Reading an Antibody Interface Through Substitutions

The starting design is an antibody Fv whose loops sit across strands and acidic loops of its target, an ATPase F1/V1/A1 complex alpha/beta subunit N-terminal domain-containing protein from an Armatimonadota bacterium. Every structure and effect here is computed, not measured.

Target: MVVGKIWRISGPLVIAENMKGAQVYEVVEVGDEALIGEIIGLEGDRAIIQVYEDTGGLTVGEKVVGTGKPLLPY

Starting design: VH: EVQLVQSGPEVKKPGASIKVSCRASGYNFSGRVLTWVRQAPGQGLEWMGWILPNIGLINSAQKFQGRVTMTTDTSTSTAYMEVRSLRSDDTAVYYCARFVFRRNSGPGRSYWGQGTLVTVSS VL: DIVMTQSPLSLPVTLGQPASISCRSSRGLLRTDGDTKLNWFQQRPGQSPRRLIHNLSYRDSGVPDRFSGSGSRTDFTLKISRVEAEDVGVYYCMQSLNFLYTFGQGTKVEIK

Computed backbone of the complex, before any changes:
């Protein structure tokens, strides 16, 4: 299970560093509130994350925690 | 202030359907997960599922997949939970709730609707 | 599926004395970041539930400090350091691992 941190926030997109071993489409917990996000791209040990909840309270340096699993179909 | 206000109690016959509403105010409804929980009379709490309104993302307990539909109307900040093919064991109080998990940026909170009693009787 | 098992199911308590409620999960709830996805709820008679504690030990806003949560990977405890009359009700543990939630059966707390 991957534990990284927020490097940059751009609206609903979050870039996290220290994400080596993460996978595209992996669901992640973003920030102190564990907001639901999904990895949509990888670049080195950074992950590009679509955050599905309101990012207004996030700050750089907050944890990003991988679940190792994709979002379940609905 | 955050408020979740639910539709009133209903009585239904077996085989009918019920759609419970939950109107939210005081927060960004479309950008936050909303959870549904039910409680049969004299019984414990049972998680049904949750929905993220802005993208319609749903996660639900397996026993409800197939009979339960969760939807939202973001223009009215209202969530809906529909149970089809009602049985007597669907008699319960149905709650909508919002859970905020925090540790470093302040305390967490939970917000609950007042509950909606649905009685299924033949 | 994760099964949550509470004990006891009924707990008579004495005002002013401590009380403990146990909860066991069928699977470990500790994450690699150190978070434990175990939560505690209270439901007073005739009221909606409220959450007391989330992620093992973090008290929610407005929850008195006489409530505390602790535990390990699969074994968890809610403690009330000094029971008050308003603590009557049913208490539930809930796991929240991987965005799937499961409640325990509940523990009914009543004054002796």
């Amino acid at each position: 299970m991957v534990v990284g941190k927020i490097w940059r926030i751009s609206g609903p997109l979050v870039i996290a560093e220290n994400m080596k071993g993460a996978q595209v489409y992996e669901v992640v917990e973003v920030g102190d509130e564990a907001l639901i996000g999904e990895i949509i791209g990888l670049e080195g040990d950074r992950a590009i994350i679509q955050v599905y909840e309101d990012t207004g309270g996030l700050t750089v340096g907050e944890k990003v925690v991988g679940t190792g699993k994709p979002l379940l179909p609905y | 202030e955050v408020q979740l206000v639910q539709s009133g109690p209903e009585v239904k016959k077996p085989g009918a359907s019920i759609k419970v509403s939950c109107r939210a105010s005081g927060y960004n409804f479309s950008g936050r997960v909303l959870t549904w929980v039910r409680q049969a009379p004299g019984q414990g709490l049972e998680w049904m599922g949750w929905i993220l309104p802005n993208i319609g993302l749903i996660n639900s307990a397996q026993k409800f997949q197939g009979r339960v539909t969760m939807t939202t109307d973001t223009s009215t900040s209202t969530a809906y939970m529909e149970v089809r093919s009602l049985r007597s064991d669907d008699t319960a109080v149905y709650y909508c709730a919002r859970f905020v998990f925090r540790r470093n940026s302040g305390p967490g909170r939970s917000y609950w609707g007042q509950g909606t009693l649905v009685t299924v009787s033949s | 599926d994760i099964v949550m098992t509470q004990s006891p199911l009924s707990l008579p308590v004495t005002l002013g004395q401590p009380a403990s409620i146990s909860c066991r999960s069928s699977r470990g709830l500790l994450r690699t970041d150190g978070d434990t996805k175990l939560n505690w709820f209270q439901q007073r008679p005739g009221q909606s539930p409220r959450r007391l504690i989330h992620n093992l030990s973090y008290r929610d806003s407005g929850v008195p400090d006489r409530f505390s949560g602790s535990g390990s990977r699969t074994d968890f405890t809610l403690k009330i350091s000094r029971v008050e009359a308003e603590d009557v009700g049913v208490y539930y543990c809930m796991q929240s691992l991987n965005f799937l939630y499961t409640f325990g059966q509940g523990t009914k707390v009543e004054i002796k």

Numbering is sequential along each chain. Binder residues are marked heavy or light; unmarked residues are the target's. Heavy CDR1 meets E33, E53 and D54, heavy CDR2 covers Y52, and heavy CDR3 holds D32 and E33. The light chain gathers around E29.

Problem. Heavy G31 makes a backbone hydrogen bond with D54. Up, down or flat: where does heavy G31Q send predicted binding?

Solution. Down. Glutamine keeps that bond and rests against E53 and D54, but heavy N28 loses its hydrogen bond to D54, which may outweigh the added packing.

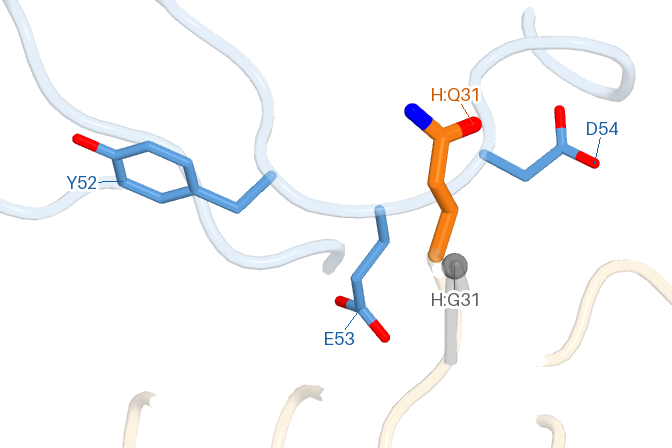
Heavy G31Q beside Y52, E53 and D54, with the old side chain gray, the new orange and the target blue. Here and below, any dashes link polar atoms that lie close in one sampled model; some don't hold up in repeat predictions, and the text doesn't count them.

Problem. Heavy N59 has no steady partner, heavy V100 grazes E33, and light R31 forms a salt bridge with E29. Suppose we introduce heavy N59S, heavy V100G and light R31S. What happens?

Solution. Predicted binding weakens sharply. The complex cannot be modelled reliably, and no single substitution can be blamed.

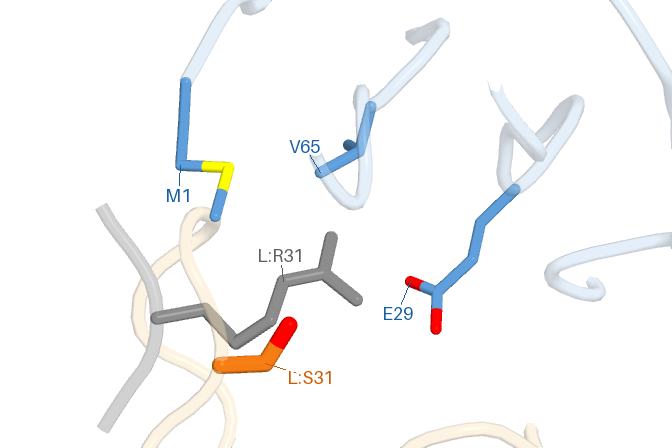
Light R31S near M1, E29 and V65.

Problem. Heavy L52 touches Y52 and E53, heavy S105 hydrogen-bonds to D32, and light D33 meets V3, K63 and V65. If only improvements qualify, does heavy L52K with heavy S105Y and light D33W?

Solution. No, predicted binding falls steeply. The larger side chains may not fit, but there is no dependable pose to check.

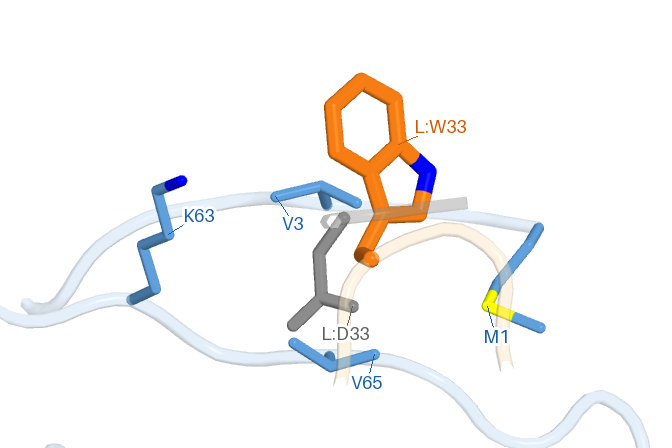
Light D33W near V3, K63 and V65.

Problem. Heavy N54 hydrogen-bonds to the Y52 backbone, heavy I58 touches Y74, and light T32 touches M1. Up, down or flat for heavy N54I, heavy I58E and light T32F?

Solution. Down, by prediction. Phenylalanine still meets M1, but the hydrogen bond and Y74 contact disappear, plausibly explaining the loss.

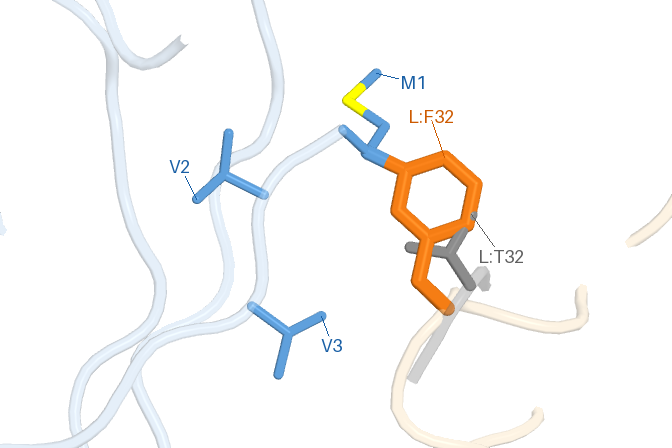
Light T32F beside M1, V2 and V3.

Problem. Heavy F101 brushes D32 and E33, heavy R102 pairs with E33, and heavy N104 hydrogen-bonds to D32. What would heavy F101R, heavy R102K and heavy N104S do?

Solution. Predicted binding improves, and this becomes the working design. Heavy R101 bridges to E53 and bonds to the A34 backbone, heavy K102 pairs with D32, and heavy S104 still bonds to D32. Heavy R103 gains a salt bridge to E29, while heavy S105 releases D32. Extra positive charge probably suits this acidic patch, though no substitution is isolated.

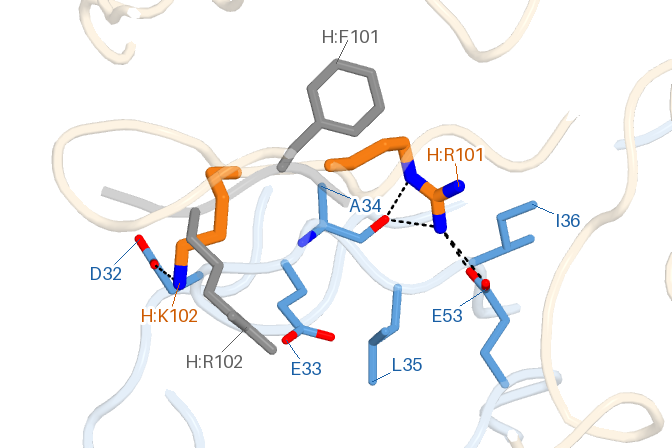
Heavy F101R and heavy R102K among D32, E33, A34 and E53.

Problem. Heavy R32 pairs with E33, light D33 touches V65, and light F99 covers V27, E29 and I36. Does heavy R32Y with light D33N and light F99P earn a place?

Solution. No, predicted binding drops sharply, leaving the pose uncertain. Removing both a charge and a broad packing surface may be too costly.

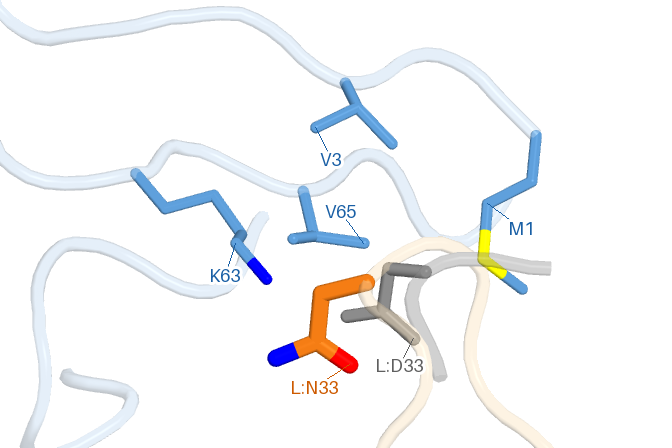
Light D33N, overlaid on the earlier pose, near K63 and V65.

Problem. Heavy I55 rests on Y52. Is heavy I55F up, down or flat?

Solution. Predicted binding goes up, and the working design takes it. Phenylalanine reaches Q50 as well as Y52. Neighbouring contacts shift and heavy N54 loses its hydrogen bond, but the wider aromatic face apparently more than compensates.

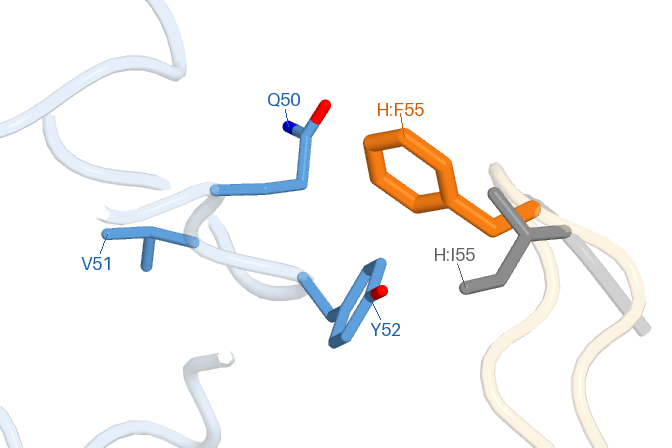
Heavy I55F beside Q50, V51 and Y52.

Problem. Light T32 touches M1. Suppose we make light T32I. What follows?

Solution. Little predicted change, so it is left out. Isoleucine adds V3 while light R31 leaves M1, perhaps an even trade.

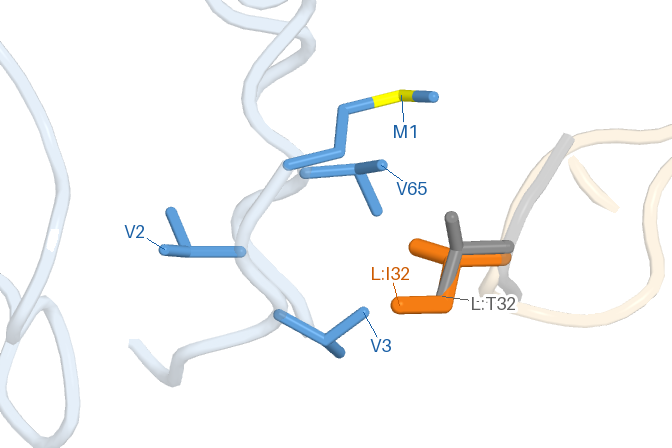
Light T32I near M1, V3 and V65.

Problem. Heavy G106 makes no lasting target contact. Does heavy G106N qualify as an improvement?

Solution. No, predicted binding falls. Asparagine finds no partner either, and heavy K102 loses salt bridges to D32 and E33, suggesting an indirect effect through loop shape.

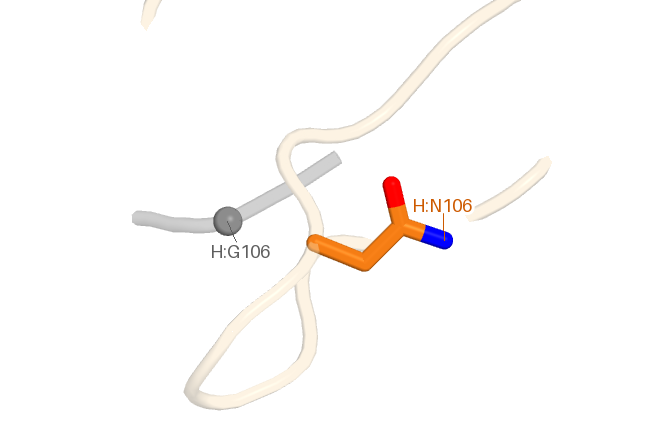
Heavy G106N, with the old binder overlaid on the new pose.

Problem. Light F99 lies against V27, E29 and I36. Up, down or flat for light F99M?

Solution. Predicted binding goes down. Methionine keeps only I36; a flexible chain seems unable to cover what the flat ring does.

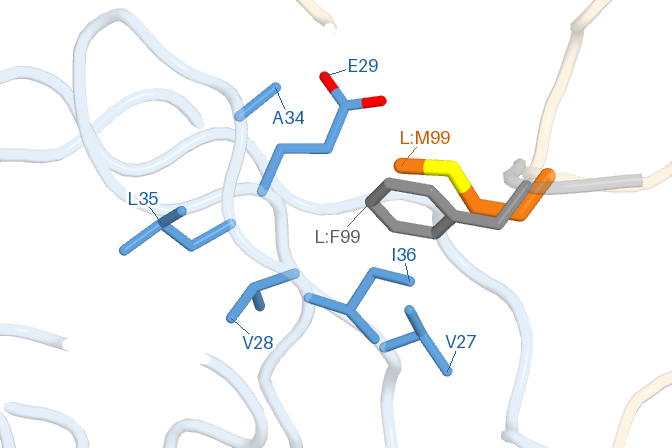
Light F99M beside V27, E29 and I36.

Problem. Heavy R103 bridges to E29, bonds to the backbone of E29, G31 and D32, and touches V65. What would heavy R103A do?

Solution. Binding is expected to weaken. Alanine touches only E33, and heavy K102 loses its salt bridges too, so arginine probably anchors the loop.

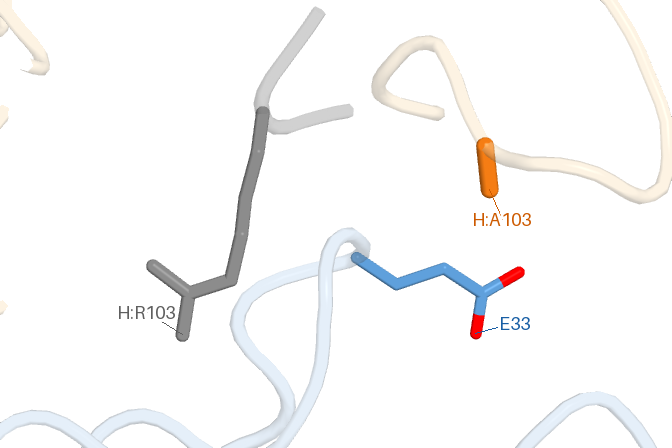
Heavy R103A near E33, with the old binder overlaid on the new pose.

Problem. Heavy I58 grazes L72, light R31 engages M1, E29 and G66, and light T32 touches M1. Does heavy I58F with light R31D and light T32I make the cut?

Solution. Yes, predicted binding rises, and all three enter the working design. Phenylalanine still only grazes L72, isoleucine meets V3, and aspartate puts a like charge beside E29. These contacts hardly explain the gain, though a new hydrogen bond from heavy N59 to the L71 backbone may help.

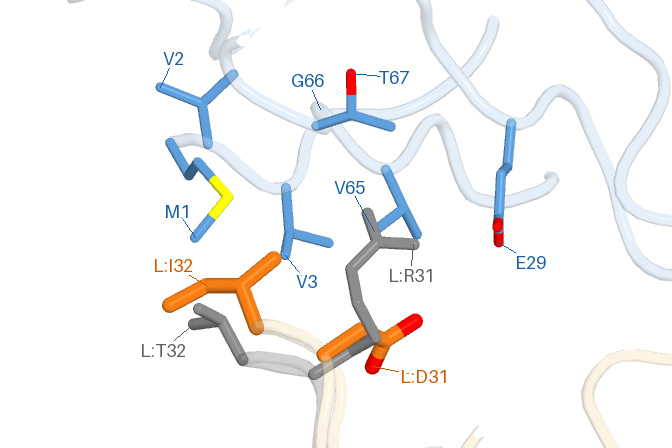
Light R31D and light T32I near M1, V3, E29 and G66.

Problem. Heavy G31 bonds to D54, light D31 sits near E29, and light I32 touches V3. Up, down or flat for heavy G31P, light D31E and light I32V?

Solution. Far down, by prediction. Proline keeps the backbone bond, glutamate remains near E29, and valine touches M1 and V3. As with heavy G31Q, heavy N28 loses D54, a possible shared cause.

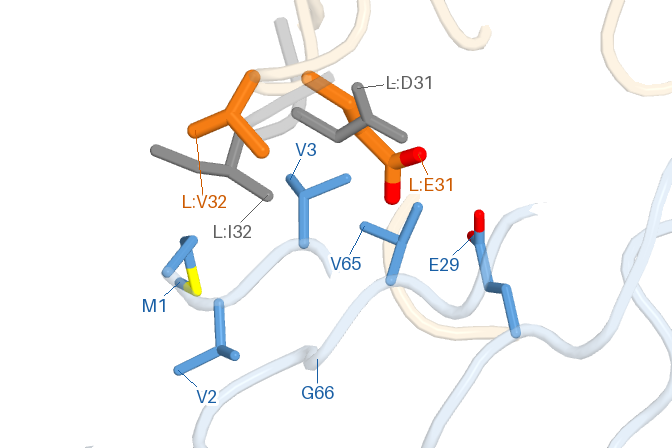
Light I32V and light D31E near M1, V3 and E29.

Problem. Light F99 still spans V27, E29 and I36. What happens if light F99M enters the present working design?

Solution. Predicted binding weakens again. Methionine once more holds only I36, strengthening the case for the ring.

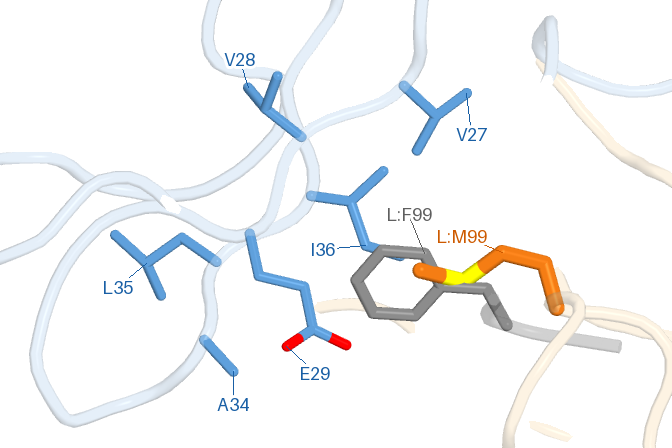
Light F99M near V27, E29 and I36.

Problem. Heavy G106N, heavy P107D and heavy R109K replace residues without steady target contacts. Does this variant qualify?

Solution. No, predicted binding is flat. None of the new residues engages the target. Heavy G106N hurt earlier, so its companions or the changed background may offset it.

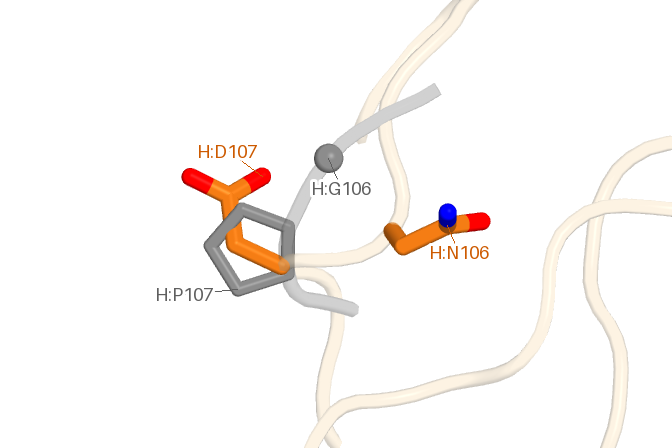
Heavy G106N and heavy P107D, with no target residue close enough to draw.

Problem. Heavy F55 covers Q50 and Y52, heavy R103 grips E29 and D32, and light F99 spans V27, E29 and I36. Up, down or flat for heavy F55H, heavy R103L and light F99I?

Solution. Predicted binding goes far down. Histidine keeps only Y52, while leucine and isoleucine merely skim the target. The losses probably add up.

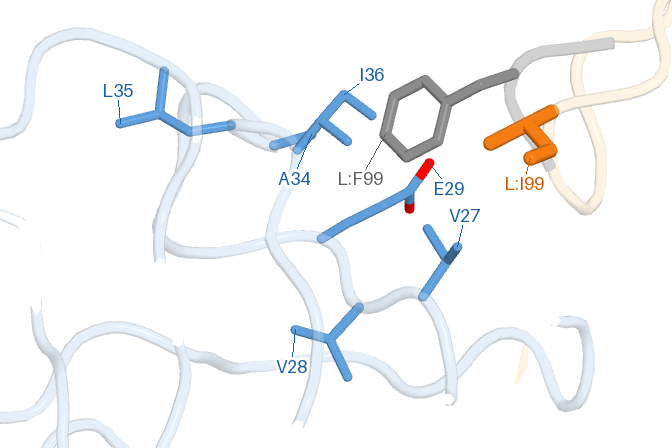
Light F99I beside V27, E29 and I36.

Problem. Heavy R32 pairs with E33, heavy W50 touches L71, and heavy R103 bridges to E29. Suppose we introduce heavy R32N, heavy W50I and heavy R103W. What then?

Solution. Predicted binding weakens greatly, with no trustworthy pose. Losing two positive charges facing acidic residues is a plausible cause.

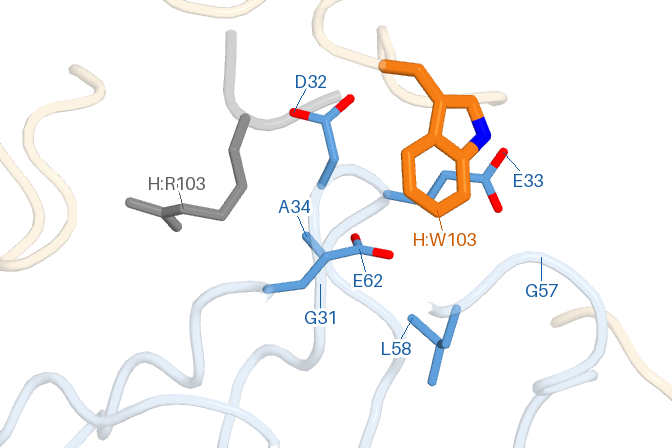
Heavy R103W, overlaid on the earlier pose, near G31, D32 and E33.

Problem. Heavy R32 pairs with E33, heavy L57 touches Y52, and heavy R101 holds A34 and E53. Is heavy R32S with heavy L57V and heavy R101W worth keeping?

Solution. No, predicted binding falls steeply and the placement is unresolved. Again two arginines go, probably leaving target acids unpaired.

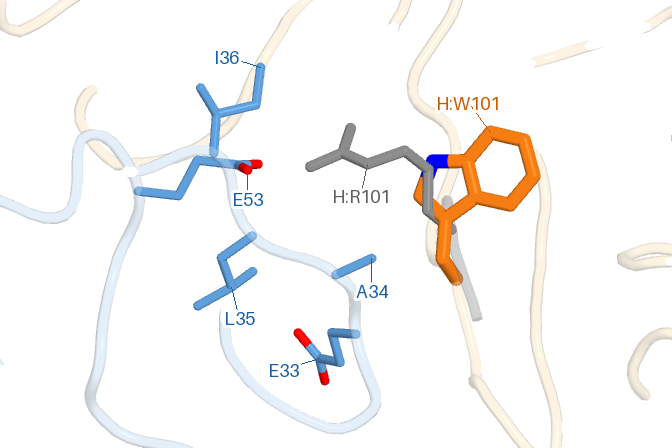
Heavy R101W near E33, A34 and E53.

The best design, predicted to bind far better than the start and with a confidently modelled interface, carries heavy I55F, I58F, F101R, R102K and N104S, plus light R31D and T32I.

Final design: VH: EVQLVQSGPEVKKPGASIKVSCRASGYNFSGRVLTWVRQAPGQGLEWMGWILPNFGLFNSAQKFQGRVTMTTDTSTSTAYMEVRSLRSDDTAVYYCARFVRKRSSGPGRSYWGQGTLVTVSS VL: DIVMTQSPLSLPVTLGQPASISCRSSRGLLDIDGDTKLNWFQQRPGQSPRRLIHNLSYRDSGVPDRFSGSGSRTDFTLKISRVEAEDVGVYYCMQSLNFLYTFGQGTKVEIK

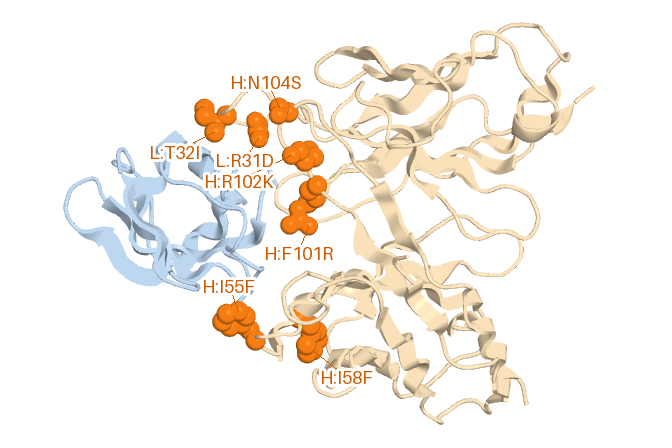
The final complex, target pale blue and binder pale orange, with changed side chains as orange spheres.

What, then, does this target want? The predictions favor positive side chains facing its acids: heavy R32 at E33, heavy R101 at E53, and heavy R103 and light K37 at E29. Charge is not the whole story, since light D31 is tolerated beside E29. They also favor phenylalanine at heavy 55, over Q50 and Y52, and at light 99, over V27, E29 and I36, with glycine at heavy 31 so that heavy N28 may keep its bond to D54. They argue against trading those rings for narrower side chains, or stripping the heavy chain of the arginines that meet the target.